Designing a minibinder for an actinomycete colicin D immunity protein domain

A phenylalanine sits on a helix of the target, with tyrosines and leucines nearby and acidic side chains around them. This site belongs to a colicin D immunity protein domain-containing protein from Actinomycetes. All structures and outcomes here are model predictions, and experiments might show something different.

The target sequence: MSVLERYRSLLCEEYGEELTTRIFDDPAFLNFVAEMHELEGGELDGVACEVAFHLVEHLDDNPGDSANDAYAELRRRLHPRGSA

The starting binder, 88 residues long: SLLAKFAALRKRLKRLDKRSGKKGRRSYRRLRRRVDRAFRRAEDLFAAHLHHHHHDDDDDDDFIDLLIQFRFAERLLDRYFSLVVSAA

Modelled complex:
């Protein structure tokens, strides 16, 4: 069982299966992880776990938001200064 | 070492709780409960890991689960720290 699969199970236990599945089964999720991995480097599974955590936490705190809202917020945090 | 990293996380949590002292604890109540749960789960996995440690040829699954739980606890602490600092 991969690191990411184990982390998915942990998130399911903590935040519930419905929220977690909404992120992990979103077809855009893996593309977003690949994009963040290009920016941060390091191990792909590590980046995937961090991204998944932030997206799931966002939906937990903002129950009316979509996965796309969570992606937008995380992009904003990773580009913290809109360079002028 | 992992034991030293555990001690550092506990120390960091104590400092954060002290720094947020007169906070509306209810403002961060859900997150703080998740932190407690994550620490408890990590401690349970660490204790289980110590029980298993007599043979070097054992599989890495217990250790991987411990690392994952530890990293999850770190991420929750990072978020708690961010909220406490932003409120100050």

The binder meets the site with its second and third helices. Every mutation is in the binder, and each variant is built on and compared with the running best, initially the starting design.

1. What happens on changing arginine 75 to leucine and arginine 79 to lysine? Predicted affinity is about the same, so the starting design stays. Leu75 still lies against the target's Glu50 and Phe53 but cannot form a salt bridge with Glu50. Lys79 keeps the bridge to the target's Asp61 and gives up Glu57.

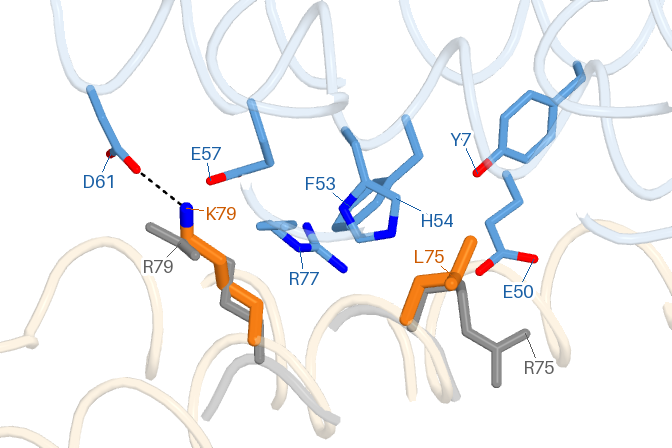
Arginine 75 to leucine and arginine 79 to lysine near the target's Glu50, Phe53, Glu57 and Asp61, with old side chains gray, new ones orange and target residues blue. These views use one predicted model apiece and draw its polar contacts as dashes; the text counts only contacts that most of the models share.

2. How does the binder take aspartate 65 to glutamate with leucine 76 to phenylalanine? The pair is predicted to impair binding severely. Originally Asp65 pairs with the target's Arg6, and Leu76 rests on its Phe53. Both replacements are larger and might crowd the interface, but the variant cannot be placed reliably, so the cause is uncertain.

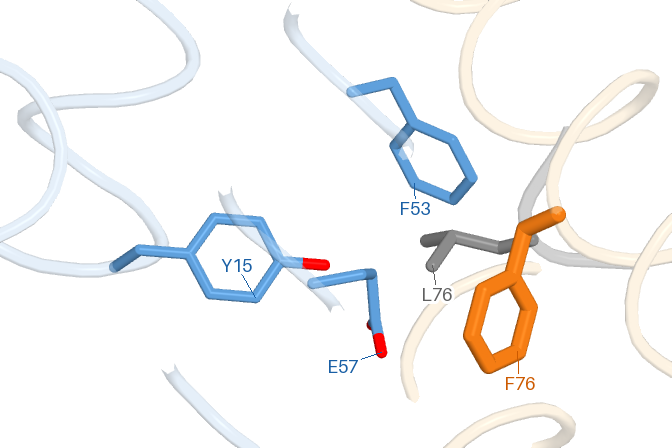
Leucine 76 to phenylalanine, laid onto the earlier pose, near the target's Tyr15, Phe53 and Glu57.

3. What follows from arginine 41 to valine, arginine 71 to lysine and phenylalanine 72 to glycine? Predicted affinity is far lower, and no dependable binding geometry emerges. The arginines had paired with the target's Glu14 and Glu50, while Phe72 nestled among its Tyr7, Leu10, Leu11, Glu14, Tyr15 and Phe53. Glycine would leave that largely hydrophobic patch unfilled and can weaken a helix, though the mutations cannot be judged separately.

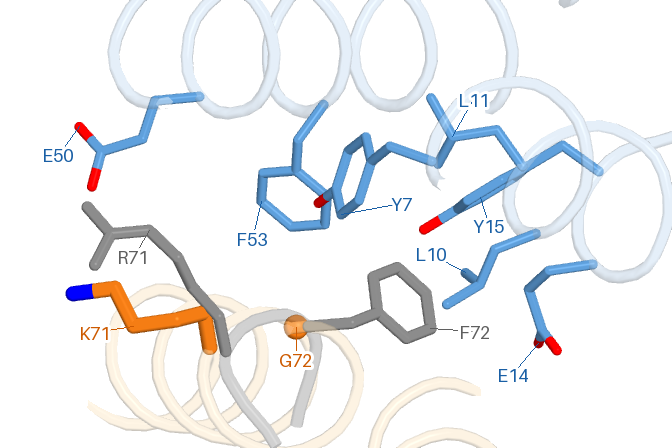
Phenylalanine 72 to glycine and arginine 71 to lysine, laid onto the earlier pose, near the target's Tyr7, Leu10, Glu50 and Phe53.

4. And serine 27 to lysine with isoleucine 68 to valine? This is computed to be favorable and becomes the running best. Val68 keeps isoleucine's contacts with the target's Val3, Arg6 and Tyr7 and adds Leu10, perhaps because a slightly smaller side chain seats better. Position 27 has no lasting target contact before or after, although an indirect contribution remains possible.

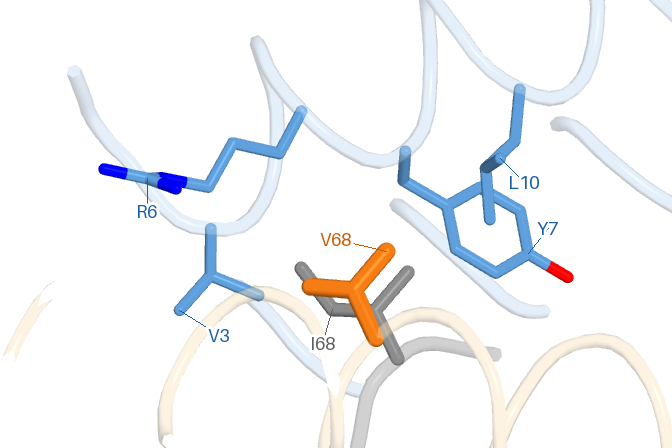
Isoleucine 68 to valine among the target's Val3, Arg6, Tyr7 and Leu10.

5. What about valine 68 to alanine with leucine 76 to phenylalanine? Predicted affinity is lower. Ala68 touches only the target's Arg6, losing Val3, Tyr7 and Leu10, so a methyl group seems too small here. Phe76 keeps the target's Phe53 and reaches Glu14, while the binder's Arg34 loses its hydrogen bond to the Glu14 backbone.

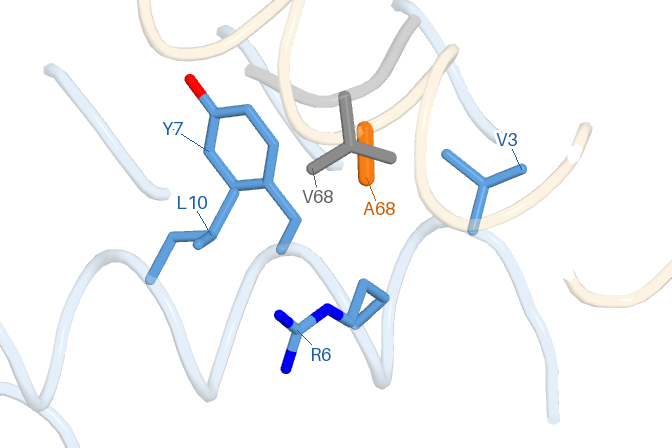
Valine 68 to alanine beside the target's Val3, Arg6, Tyr7 and Leu10.

6. How do arginine 75 to histidine, leucine 76 to glutamate and arginine 79 to methionine fare? They are predicted to diminish binding sharply. His75 gains a hydrogen bond to the target's Tyr7, but Met79 cannot keep the salt bridge to Glu57. Glu76 puts a negative charge against the target's Phe53 and near its Glu14, probably a poor match for an already acidic surface.

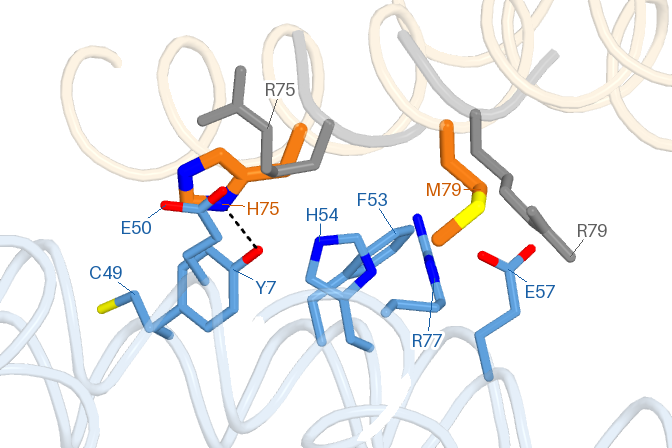
Arginine 75 to histidine and arginine 79 to methionine near the target's Tyr7, Phe53, His54 and Glu57.

7. What comes of arginine 41 to proline, isoleucine 64 to valine and arginine 79 to glutamine? The set is computed to be unfavorable. Val64 touches the target's Arg6 as isoleucine does. However, position 41 loses its salt bridges to the target's Glu13 and Glu14, and position 79 loses its bridge to Glu57. Proline may also distort the second helix.

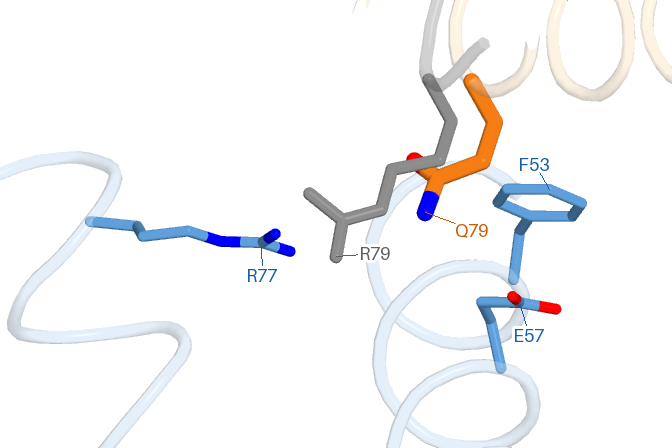
Arginine 79 to glutamine near the target's Phe53, Glu57 and Arg77.

8. Where do aspartate 61 to tryptophan and arginine 79 to histidine lead? Predicted affinity falls steeply, and the binder shifts on the target. Trp61 abandons a salt bridge and a backbone hydrogen bond with the target's Arg6 to lean on Met1. His79 offers the target's Glu57 a hydrogen bond in place of a salt bridge. Losing charge pairs at both ends of the interface may explain the movement.

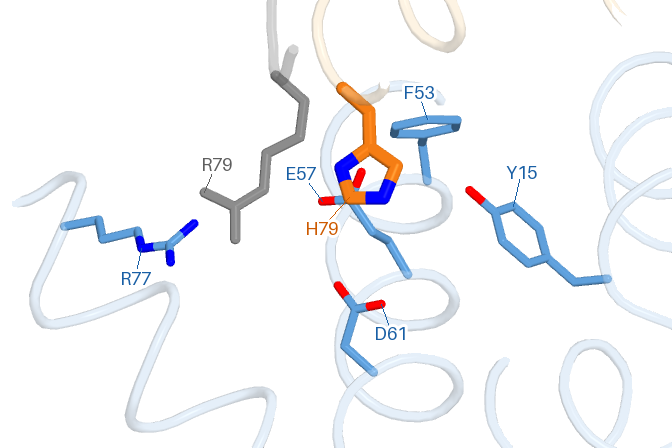
Arginine 79 to histidine near the target's Phe53, Glu57 and Asp61.

9. What is the effect of arginine 41 to tyrosine, isoleucine 64 to tryptophan and glutamine 69 to tryptophan? They are predicted to impair binding greatly. Trp64 adds the target's Val3 to its Arg6 contact, and Trp69 lies on Leu10 and Glu14, where glutamine only grazed Leu10. Tyr41 loses arginine's bridges to the target's Glu13 and Glu14. The added bulk apparently fails to compensate, or does harm itself.

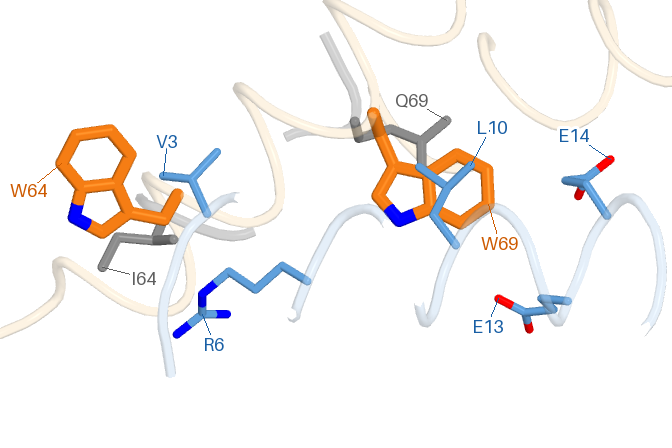
Isoleucine 64 to tryptophan and glutamine 69 to tryptophan near the target's Val3, Arg6, Leu10 and Glu14.

10. What about lysine 5 to glutamate, leucine 31 to tyrosine and isoleucine 64 to leucine? The combination is predicted to boost binding and becomes the running best. Leu31 had no regular partner, whereas Tyr31 rests on the target's Glu57 and hydrogen-bonds to both Glu57 and Tyr15. That is a plausible source of the gain, though untested alone. Leu64 retains the target's Arg6, and position 5 stays off the interface.

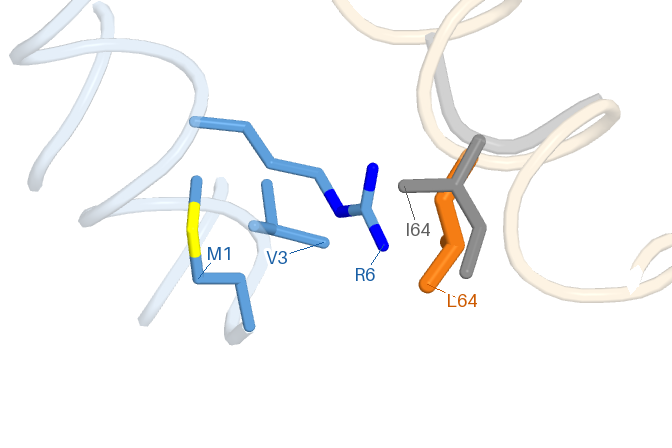
Isoleucine 64 to leucine near the target's Met1, Val3 and Arg6.

11. How do aspartate 61 to serine, arginine 75 to leucine and leucine 76 to alanine work together? Predicted affinity is lower. Ser61 trades a salt bridge with the target's Arg6 for a hydrogen bond, and Leu75 adds Glu50 to its Phe53 contact. Leu76 had covered the target's Tyr15 and Phe53, but alanine hardly reaches Phe53. The binder's Tyr31 also loses its hydrogen bonds to Tyr15 and Glu57.

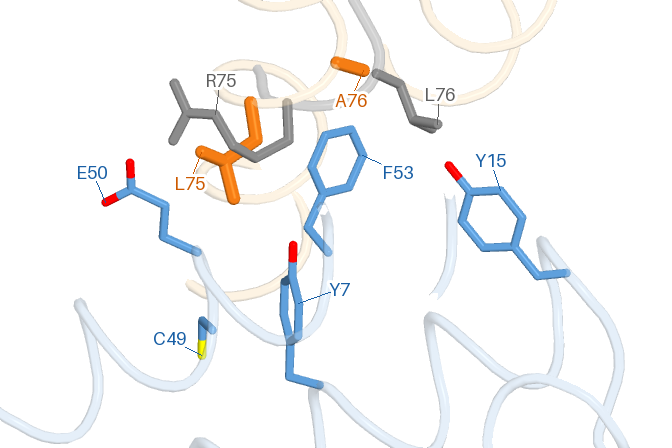
Arginine 75 to leucine and leucine 76 to alanine near the target's Tyr15, Glu50 and Phe53.

12. What if only arginine 75 to leucine and leucine 76 to alanine are made? This too is computed to be unfavorable, so the previous loss does not require Ser61. Ala76 again leaves the target's Tyr15 and scarcely touches Phe53, and the binder's Tyr31 again switches to the target's Asp61. Underfilling the space beside those aromatic rings is a reasonable explanation, though Leu75 may contribute.

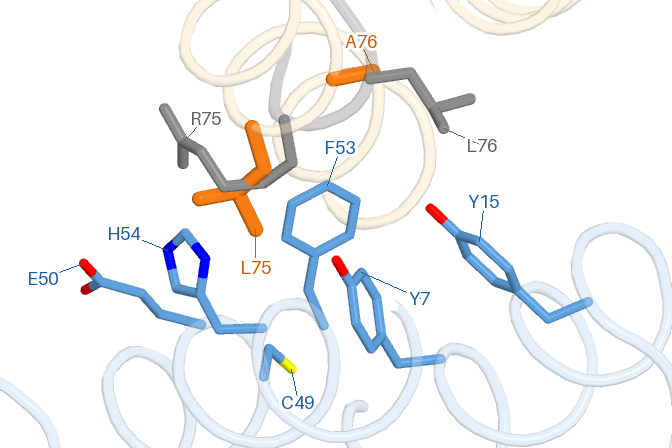
Arginine 75 to leucine and leucine 76 to alanine beside the target's Tyr7, Tyr15 and Phe53.

13. What happens with arginine 34 to lysine, arginine 41 to histidine and arginine 79 to glutamine? They are predicted to diminish binding heavily. Lys34 keeps the hydrogen bond to the target's Glu14 backbone but loses Tyr15 and the bridge to Asp60. His41 and Gln79 only brush the target, giving up bridges to its Glu13, Glu14, Glu57 and Asp61. This acidic rim seems to suit arginine's reach and charge.

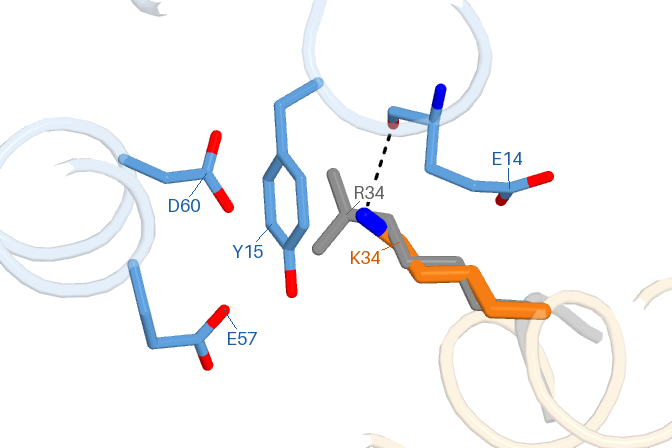
Arginine 34 to lysine near the target's Glu14, Tyr15 and Asp60.

14. And arginine 75 to leucine with serine 82 to glutamate? Predicted affinity is much lower. Leu75 adds the target's Tyr7 and Glu50 to Phe53, and Glu82 forms a new bridge with its Arg77. Meanwhile the binder's Val68 loses Val3 and its Leu76 loses Tyr15. These contacts do not readily explain so large a drop.

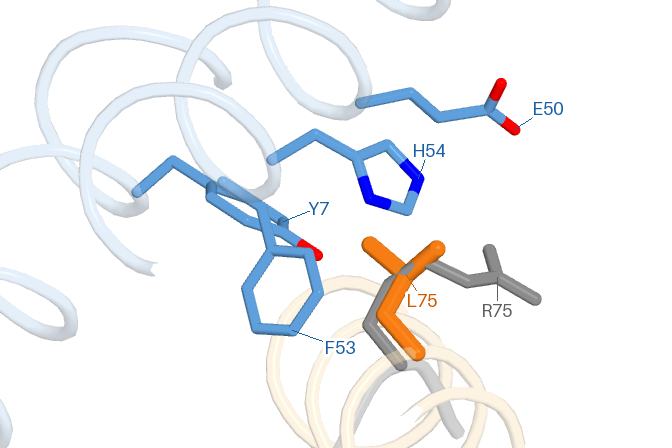
Arginine 75 to leucine near the target's Tyr7, Glu50, Phe53 and His54.

15. What does arginine 75 to leucine do alongside aspartate 78 to glycine? The pair is predicted to impair binding. Leu75 again spreads across the target's Tyr7, Glu50 and Phe53, but the binder's Tyr31 leaves Tyr15 and Glu57. Position 78 makes no persistent target contact either way, though glycine could loosen the third helix.

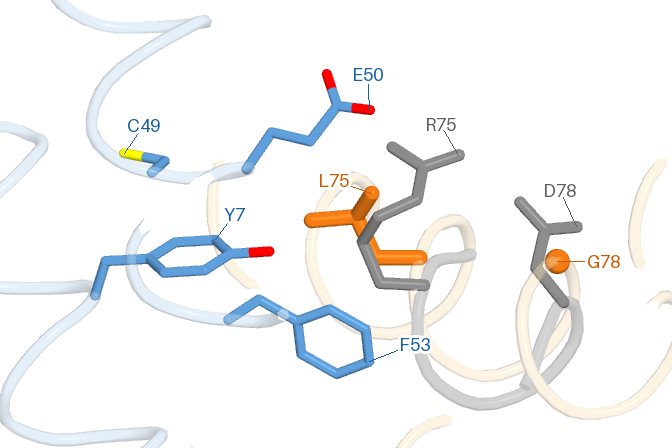
Arginine 75 to leucine and aspartate 78 to glycine, with the target's Tyr7, Glu50 and Phe53.

16. How about arginine 30 to lysine with aspartate 61 to serine? Predicted affinity is essentially unchanged, and the running best stays. Lys30 gains a bridge to the target's Asp60, while Ser61 holds its Arg6 through a hydrogen bond instead of a salt bridge. The binder's Tyr31 moves to the target's Asp61, so that switch need not bring a net loss.

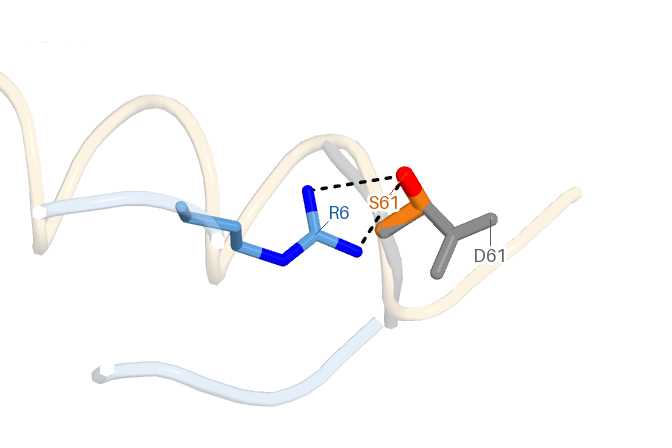
Aspartate 61 to serine beside the target's Arg6.

17. What results from aspartate 65 to methionine, phenylalanine 72 to isoleucine and arginine 75 to tyrosine? The set is computed to be strongly unfavorable, and the binder repositions. Met65 replaces the bridge to the target's Arg6 with nonpolar contacts. Ile72 loses the target's Leu10, Leu11 and Glu14, while Tyr75 reaches its His54 and Arg77. Removing the central ring and a charge pair together may unseat the helix.

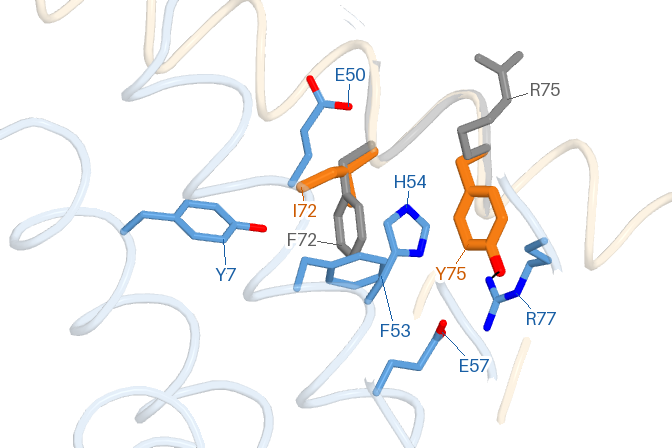
Phenylalanine 72 to isoleucine and arginine 75 to tyrosine, with the old binder laid onto the new pose, near the target's Tyr7, Phe53, His54 and Arg77.

18. What about lysine 11 to arginine with arginine 75 to leucine? Predicted affinity is far lower. The binder's position 11 stays off the interface, Leu75 touches the target's Glu50 and Phe53, and the binder's Leu76 loses Tyr15. Such modest changes leave the size of the loss unexplained.

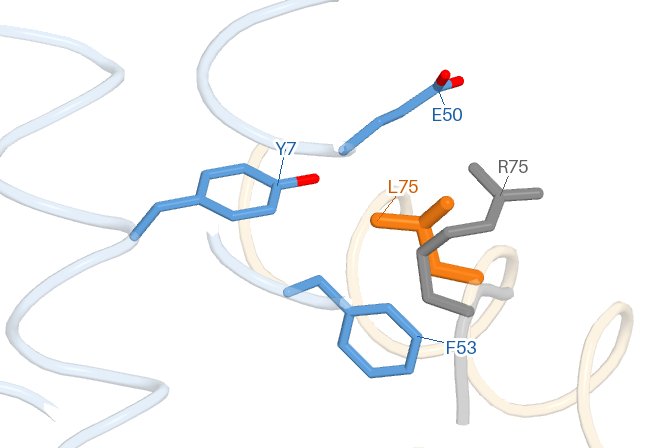
Arginine 75 to leucine beside the target's Tyr7, Glu50 and Phe53.

The best design overall is variant 10, with higher predicted affinity than the start and a confidently modelled interface. It carries lysine 5 to glutamate, serine 27 to lysine, leucine 31 to tyrosine, isoleucine 64 to leucine and isoleucine 68 to valine.

Its sequence: SLLAEFAALRKRLKRLDKRSGKKGRRKYRRYRRRVDRAFRRAEDLFAAHLHHHHHDDDDDDDFLDLLVQFRFAERLLDRYFSLVVSAA

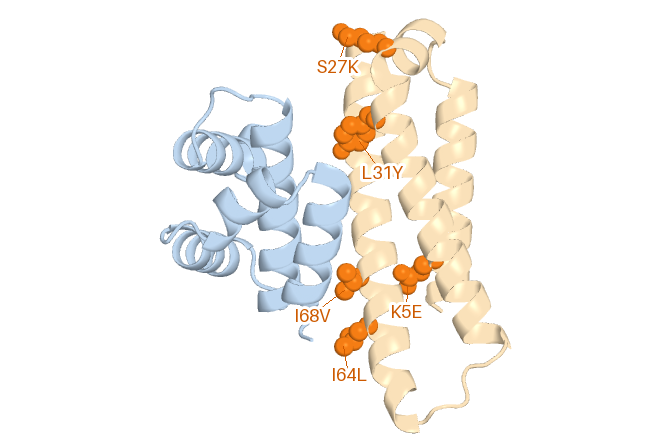
The final complex, target pale blue and binder pale orange, with side chains that differ from the start as orange spheres.

Because mutations came in groups, the lessons for single positions are inferences. The predictions favor a hydrophobic core on the binder's third helix: aromatic Phe72 in the patch around the target's Tyr7, Leu10, Leu11 and Phe53, with medium aliphatic side chains at 64, 68 and 76. Around it they favor the binder's Arg34, Arg37, Arg41 and Arg79 facing the acidic rim, and Tyr31 offering hydrogen bonds. The target's Arg6 suits the binder's Asp65 and a small polar or acidic residue at 61.

The predictions argue against alanine or glycine in the core, phenylalanine or glutamate at 76, added tryptophans, and neutral replacements at 41 or 79. They also favor keeping the binder's Arg75: leucine there is tolerated alongside Lys79 in the starting design, but every later variant carrying it has lower predicted affinity, even with added contacts.